The target is a bacterial DUF2480 family protein: MNFTIIDINDMLDKGIFKEDAFIAQAEQIDWALYKDKKILIRGCLSSIIPPWAYMILTGKLAAIAQSIRFGNEHDHIIILRKKNS

The starting design is a 67-residue minibinder with three helices: MSEREKRAVRLGVERGIRILEKERKELGISEEDYLEAKSFMEKLMVEHVKQYPESLDALVEAIEKSQ

Structure prediction before any mutation:
Amino acid sequence: MNFTIIDINDMLDKGIFKEDAFIAQAEQIDWALYKDKKILIRGCLSSIIPPWAYMILTGKLAAIAQSIRFGNEHDHIIILRKKNS
Amino acid sequence: MSEREKRAVRLGVERGIRILEKERKELGISEEDYLEAKSFMEKLMVEHVKQYPESLDALVEAIEKSQ
Repeated sequence: MNFTIIDINDMLDKGIFKEDAFIAQAEQIDWALYKDKKILIRGCLSSIIPPWAYMILTGKLAAIAQSIRFGNEHDHIIILRKKNS
Repeated sequence: MSEREKRAVRLGVERGIRILEKERKELGISEEDYLEAKSFMEKLMVEHVKQYPESLDALVEAIEKSQ
């Protein structure tokens, strides 16, 4: 299974989570590149990154991605998946 | 889980869903997406409070200051 990776640690400000800066950085991403992809938001549970940060990324991806997961390639959980009919 | 931990989970899930709705703006989210995202947020918050109990006060404070 091939994932398109987004590494949330690459979006931190020198290892620090700053929500407004995180949102601004997310606005600069070309989200169209993720259309119809299986997305893995790569990261692990952290006391630095608040759990709701993943909803910022999910909001950008939800209309276009096939599925969105959090974790690593071996151990991940679903955030959202596109429904097939 | 303690009542303090249950409160932190509830607040974090609510914060996450409010953020998702804000990112969707006027488009909103479907009930199916809401339920799936809520399930994710509940799982992640439960694991967070179990693994980092020492950060609970800071987490709740961050949510309350974002109001």

The site centers on a target helix carrying Pro51, Trp52, Tyr54, Met55 and Ile56. Beside it lie the target's loop from Leu45 to Ser47 and strands bearing Phe70, Ile77, Ile79 and Leu80, with Glu19, Lys60, Arg81 and Lys83 supplying charge at the edges. The binder's first two helices make most of the contacts, and its third reaches target Trp52.

Every structure and binding outcome we will see is a computed estimate, not a measurement. Each variant is built on the incumbent, the best design so far, and compared with it. Substitutions are always in the binder.

## Variant 1: positions 19, 23, 37

We begin with leucine in place of Ile19, tyrosine in place of Glu23 and proline in place of Ala37, a set predicted to be strongly deleterious. The binder shifts. Ile19 covers target Trp52, Met55 and Ile56, but leucine keeps only Trp52. Tyrosine gives up the salt bridge to target Lys60 and hydrogen-bonds to target Glu19 instead. Proline may also distort helix 2. We keep the starting design.

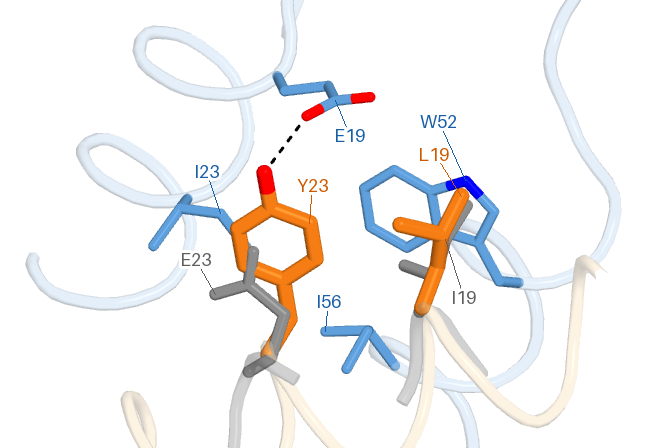
Tyr23 and Leu19 near target Glu19, Ile23, Trp52 and Ile56, with the old binder laid onto the new pose; old side chains are gray, new ones orange and target residues blue. Only one of the repeated predictions is pictured each time, with dashes for its possible hydrogen bonds; the discussion ignores those that don't recur across predictions.

## Variant 2: positions 16, 40, 52

Next come alanine in place of Gly16, leucine in place of Phe40 and glutamine in place of Tyr52. The prediction is sharply deleterious, and the binder cannot be placed reliably. In the incumbent, Phe40 spans target Tyr54, Met55, Phe70, Ile77 and Ile79, while Tyr52 lies along the target's Leu45 loop. Removing both rings plausibly leaves these surfaces poorly covered.

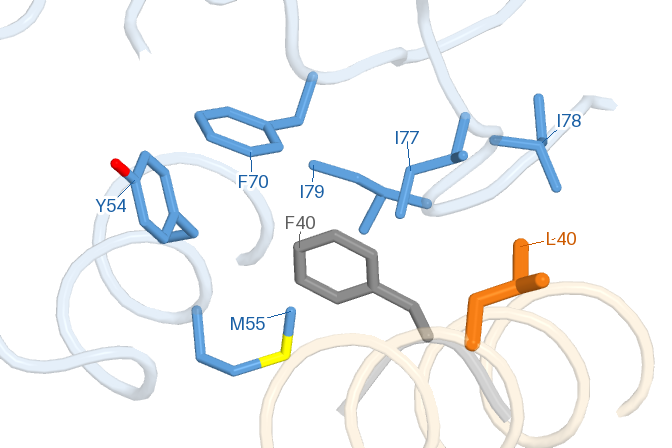
Leu40 near target Tyr54, Met55, Phe70 and Ile79, with the variant laid onto the incumbent's pose.

## Variant 3: positions 8, 41, 51

Valine in place of Ala8, serine in place of Met41 and lysine in place of Gln51 are predicted to be very deleterious. Position 8 stays off the interface, and lysine still touches target Leu45. Met41, however, reaches target Pro51, Trp52 and Met55, and serine retains only Met55. A small side chain probably underfills this spot.

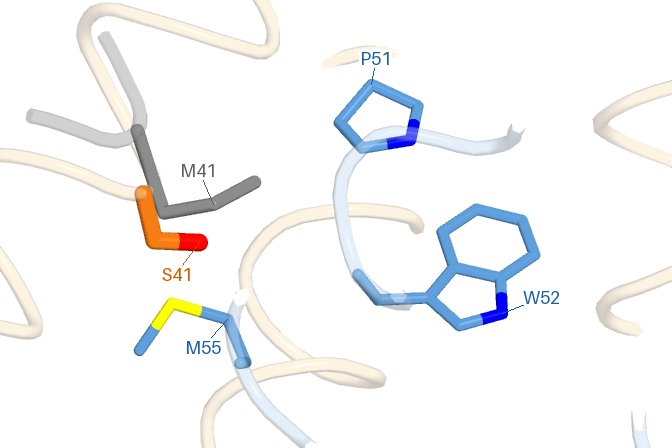
Ser41 with target Pro51, Trp52 and Met55.

## Variant 4: positions 40, 44, 52

With tyrosine in place of Phe40, methionine in place of Leu44 and lysine in place of Tyr52, the predicted effect is severely deleterious. No dependable pose emerges. Tyrosine would bring a hydroxyl into a greasy patch, and methionine a more flexible chain to Leu44's seat among target Leu45, Pro51, Tyr54 and Phe70. Lysine cannot supply Tyr52's flat face.

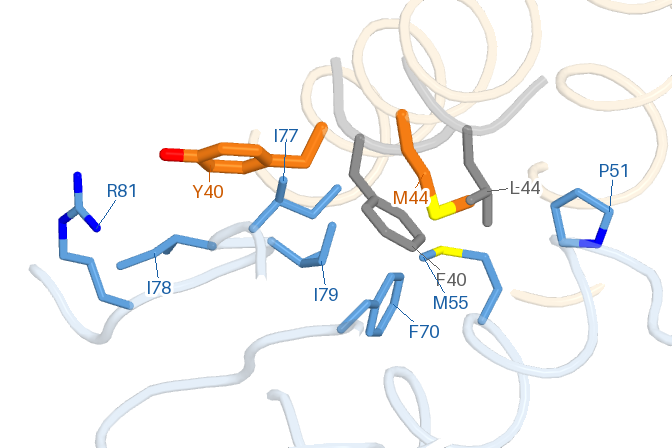
Tyr40 and Met44 near target Pro51, Met55, Phe70 and Ile77.

## Variant 5: positions 19, 32, 44

Now take leucine in place of Ile19, lysine in place of Glu32 and alanine in place of Leu44. This is predicted to be highly deleterious, leaving the binding geometry uncertain. Alanine would remove most of Leu44's nonpolar packing, and lysine would put a positive charge where Glu32 meets target Lys83. Either could matter, as could the changed branching at 19.

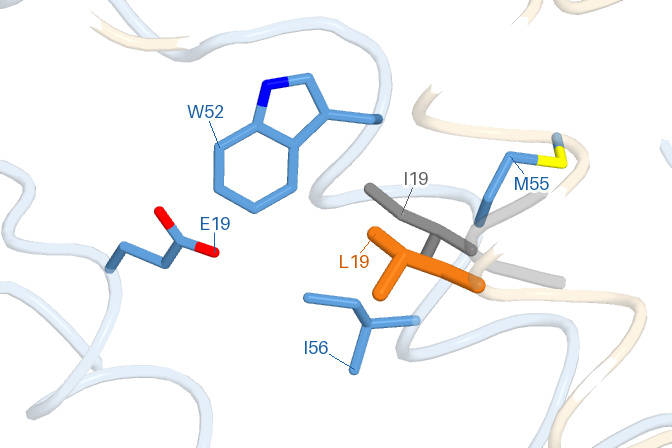
Leu19 with target Glu19, Trp52, Met55 and Ile56.

## Variant 6: positions 23, 33, 51

Tyrosine in place of Glu23, tryptophan in place of Asp33 and leucine in place of Gln51 give a strongly deleterious prediction. The binder slides, and Tyr23 again trades target Lys60 for Glu19. Whereas Asp33 rests on target Leu80, tryptophan lies against target Met55, Thr58, Gly59 and Ala62. Leu51 loses hold of target Leu45. The new contacts apparently do not repay the displaced ones.

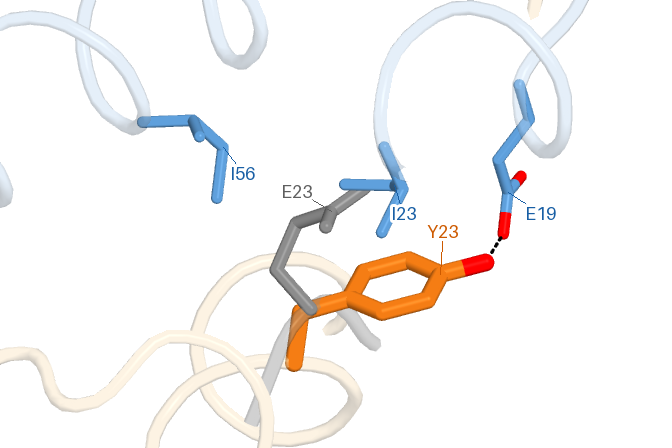
Tyr23 near target Glu19, Ile23 and Ile56, with the old binder laid onto the new pose.

## Variant 7: positions 32, 37, 44

Here we have glutamine in place of Glu32, asparagine in place of Ala37 and isoleucine in place of Leu44, predicted to be markedly deleterious. The pose is unresolved, so we can only infer why. Ala37 just grazes target Met55, Ile79 and Leu80, nonpolar company for an amide. Isoleucine branches closer to the backbone than leucine and may fit the surface around target Pro51 less well.

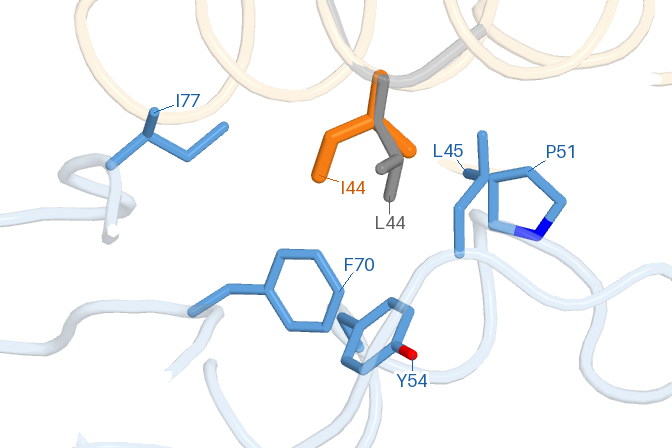
Ile44 near target Leu45, Pro51, Tyr54 and Phe70, with the variant laid onto the incumbent's pose.

## Variant 8: positions 15, 36, 59

Consider tyrosine in place of Arg15, tryptophan in place of Glu36 and tyrosine in place of Leu59. Together they are predicted to be heavily deleterious. Tyr59 adds contact with target Pro50 and Pro51, but Tyr15 reduces a salt bridge with target Glu19 to a hydrogen bond. Trp36 touches only target Ile78, surrendering Glu36's hydrogen bond to the target's Arg81 backbone and its salt bridges to Arg81 and Lys83. The polar losses may outweigh the added packing.

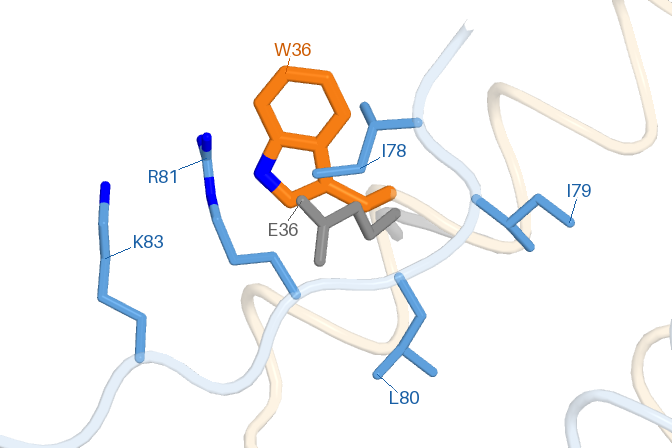
Trp36 with target Ile78, Leu80, Arg81 and Lys83.

## Variant 9: positions 26, 33, 41

Arginine in place of Glu26, leucine in place of Asp33 and histidine in place of Met41 are predicted to be beneficial. Leucine offers target Leu80 a nonpolar partner and also reaches target Lys82. Histidine preserves methionine's contacts with target Pro51, Trp52 and Met55, and binder Ile29 now settles against target Ala62 and Ala63. Arg26 sits near the like-charged target Lys60, so its contact does not explain the gain. All three go into the new incumbent.

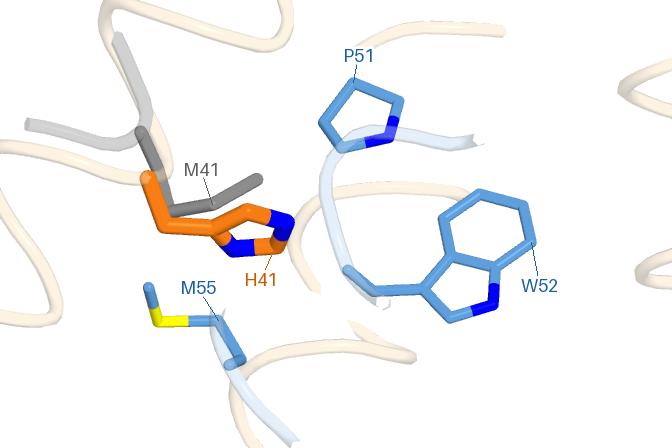
His41 with target Pro51, Trp52 and Met55.

## Variant 10: positions 23, 37, 52

We try leucine in place of Glu23, threonine in place of Ala37 and phenylalanine in place of Tyr52. The set is predicted to be strongly deleterious and yields no trustworthy pose. Leucine cannot pair with target Lys60, and threonine is a poorer helix former than alanine. Phenylalanine keeps the ring but lacks the hydroxyl, the likely source of Tyr52's hydrogen bond to the target's Leu45 backbone.

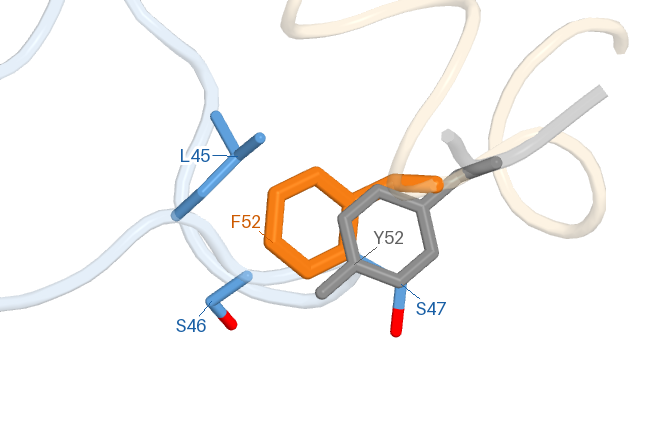
Phe52 near target Leu45, Ser46 and Ser47, with the variant laid onto the incumbent's pose.

## Variant 11: positions 20, 44, 47

For threonine in place of Leu20, glutamine in place of Leu44 and glutamine in place of Glu47, the prediction is deleterious by a wide margin. The binder's placement is uncertain. Glu47 only brushes target Leu45, so suspicion falls on the leucines. Leu20 covers target Met55, Leu44 covers target Leu45, Pro51 and Tyr54, and polar groups are costly to bury against such surfaces.

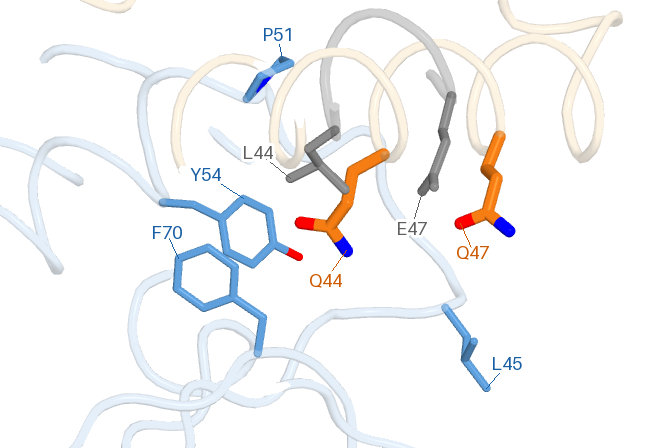
Gln44 and Gln47 with target Leu45, Pro51, Tyr54 and Phe70.

## Variant 12: positions 19, 32, 52

Leucine in place of Ile19, lysine in place of Glu32 and arginine in place of Tyr52 are expected to be very deleterious. Leu19 keeps target Trp52 and Ile56 but again misses Met55. Arg52 makes no lasting contact, forfeiting tyrosine's packing and hydrogen bond at the target's Leu45 loop. Lys32 loses a marginal touch on target Lys83, and binder Glu36 loses its backbone hydrogen bond. The interface seems to loosen at both ends.

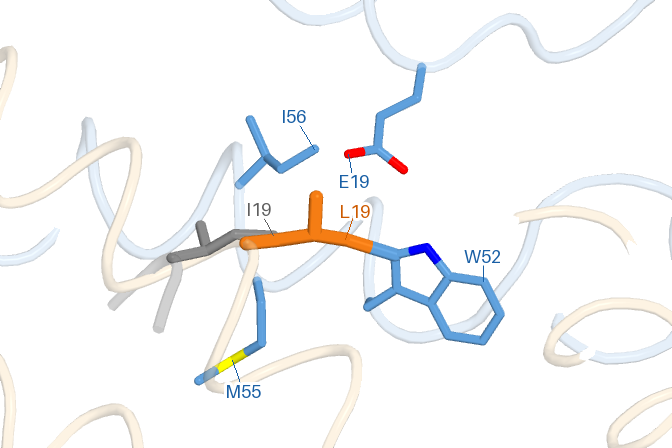
Leu19 beside target Glu19, Trp52, Met55 and Ile56.

## Variant 13: positions 23, 48, 63

Then come arginine in place of Glu23, isoleucine in place of His48 and valine in place of Ile63. Their predicted effect is sharply deleterious, without a convincing pose. Arginine could pair with nearby target Glu27, but would face target Lys60 with a like charge. Isoleucine cannot reproduce His48's hydrogen bond to the target's Ser46 backbone, and valine may fall short of target Trp52.

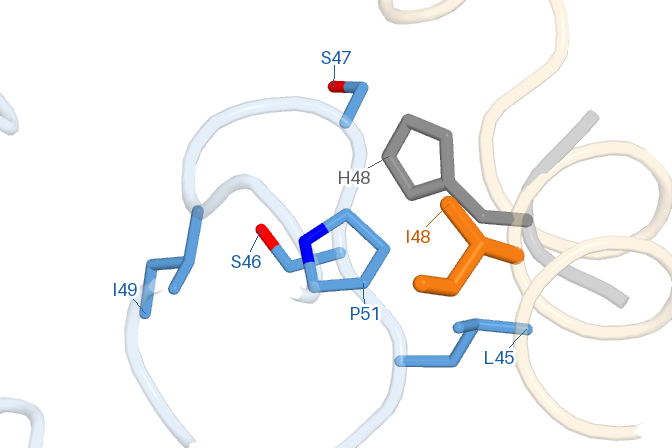
Ile48 near target Ser46, Ser47 and Pro51, with the variant laid onto the incumbent's pose.

## Variant 14: positions 20, 23, 36

Put valine in place of Leu20, arginine in place of Glu23 and methionine in place of Glu36, and the prediction is severely deleterious. The model finds no clear docking arrangement. Besides reversing the charge beside target Lys60, this shortens the side chain covering target Met55 and removes the polar group that bonds to the target's Arg81 backbone. We cannot separate these costs.

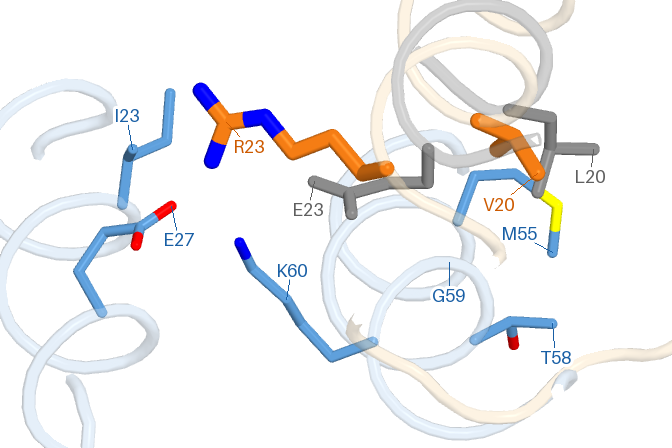
Arg23 and Val20 near target Glu27, Met55 and Lys60, with the variant laid onto the incumbent's pose.

## Variant 15: positions 29, 36, 60

Valine in place of Ile29, glutamine in place of Glu36 and leucine in place of Val60 bring a beneficial prediction. Valine still meets target Ala62 and Ala63, and position 60 remains off the interface. Glutamine keeps the contact with target Leu80 and the hydrogen bond to the target's Arg81 backbone, suggesting that this bond needs no charge. These unchanged contacts leave the gain unexplained. The variant becomes the incumbent.

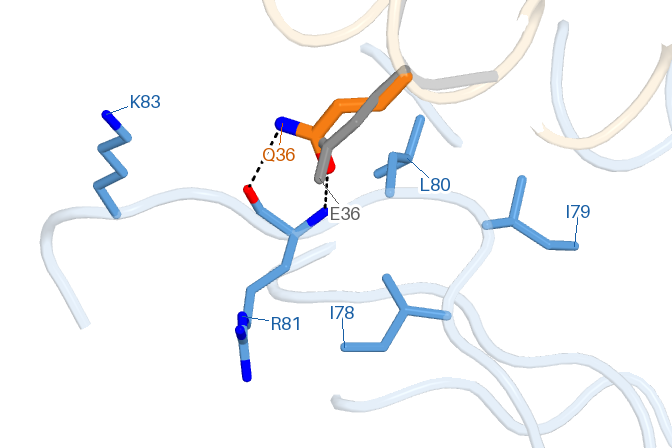
Gln36 with target Ile79, Leu80, Arg81 and Lys83.

## Variant 16: positions 7, 15, 62

Now we have glutamate in place of Arg7, lysine in place of Arg15 and methionine in place of Ala62, predicted to be beneficial. Position 7 makes no steady target contact, and lysine preserves both the salt bridge to target Glu19 and the packing on Trp52. Where alanine touches only target Trp52, methionine also reaches Phe17 and Pro50. That wider nonpolar coverage is a plausible cause, though it is not tested alone. We carry all three forward.

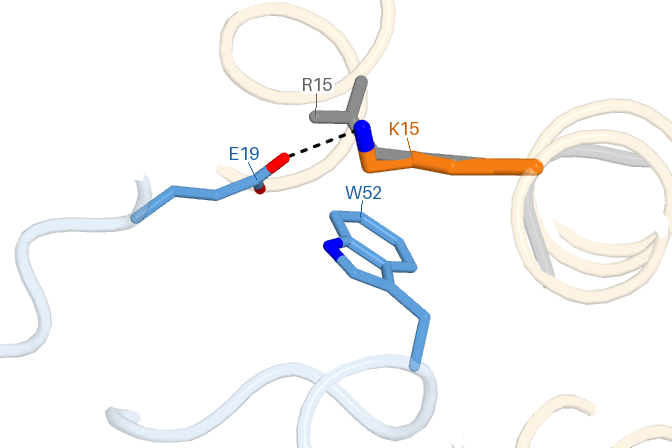
Lys15 with target Glu19 and Trp52.

## Variant 17: positions 19, 44, 52

With tryptophan in place of Ile19, valine in place of Leu44 and serine in place of Tyr52, the variant is predicted to be highly deleterious. Trp19 meets target Ile23 and Ile56 but abandons Trp52 and Met55. Valine no longer reaches target Tyr54, and serine merely skims the target's Leu45 loop, so a hydroxyl alone seems insufficient there. Binder His41 also loses a hydrogen bond to the target's Trp52 backbone.

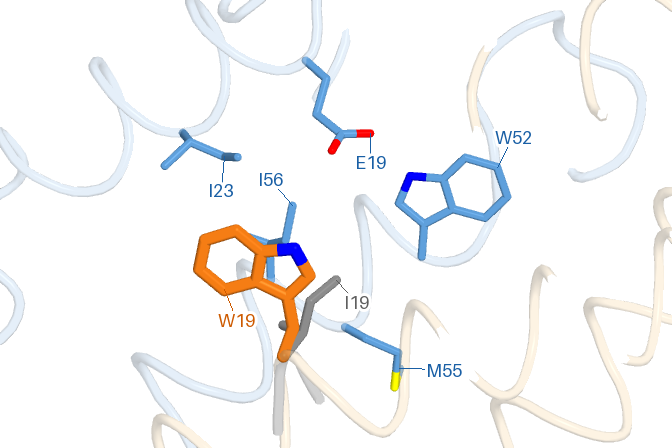
Trp19 with target Ile23, Trp52, Met55 and Ile56.

## Variant 18: positions 23, 52, 62

Proline in place of Glu23, alanine in place of Tyr52 and phenylalanine in place of Met62 are predicted to be strongly deleterious. No reliable complex is modelled. Proline removes the partner for target Lys60 and may kink helix 1, while alanine strips away the ring covering the target's Leu45 loop. Those changes obscure whether phenylalanine could fit among target Phe17, Pro50 and Trp52.

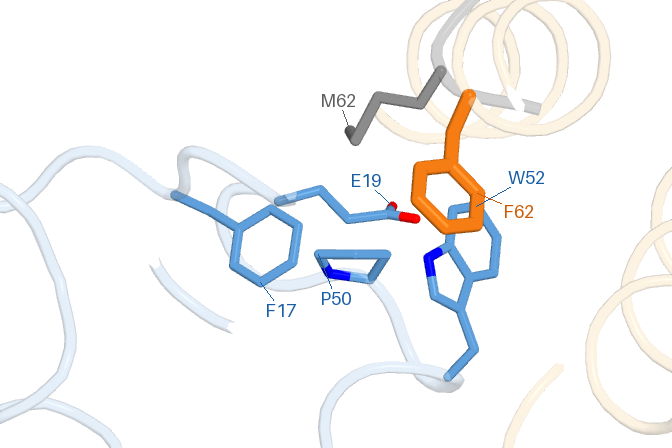
Phe62 near target Phe17, Pro50 and Trp52, with the variant laid onto the incumbent's pose.

## What this target wants

The best design is variant 16, which includes the substitutions from variants 9 and 15. It has a confidently modelled interface and is predicted to bind far better than the starting design.

Its sequence is: MSEREKEAVRLGVEKGIRILEKERKRLGVSEELYLQAKSFHEKLMVEHVKQYPESLDALLEMIEKSQ

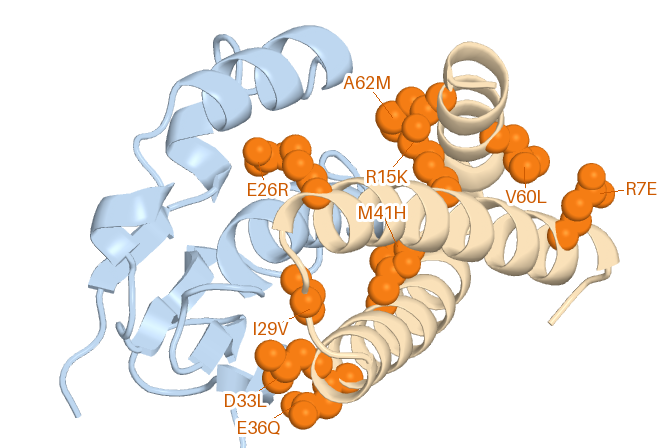
The whole complex, with the target pale blue, the binder pale orange and side chains that differ from the start as orange spheres.

Since substitutions always come in groups, the lessons for single positions are inferences. The predictions favor a well-fitted nonpolar core: binder Ile19 and Leu20 on target Met55, Phe40 against target Phe70, Ile77 and Ile79, and Leu44 against target Leu45, Pro51 and Tyr54. Position 41 appears to need enough bulk to reach target Pro51 and Trp52, as histidine does. Leu33 and Met62 extend the packing to either side.

Around that core, they favor a positive charge at binder position 15 for target Glu19, and glutamate at 23 for target Lys60. Gln36, His48 and Tyr52 hydrogen-bond to the target's backbone at Arg81, Ser46 and Leu45, respectively.

What they disfavor is shrinking the core side chains or making the core leucines polar, adding tryptophan at 19, 33 or 36, and putting proline in the binding helices. Even conservative swaps deserve caution, because every variant that replaces binder Ile19, Glu23, Leu44 or Tyr52 is predicted to be strongly deleterious.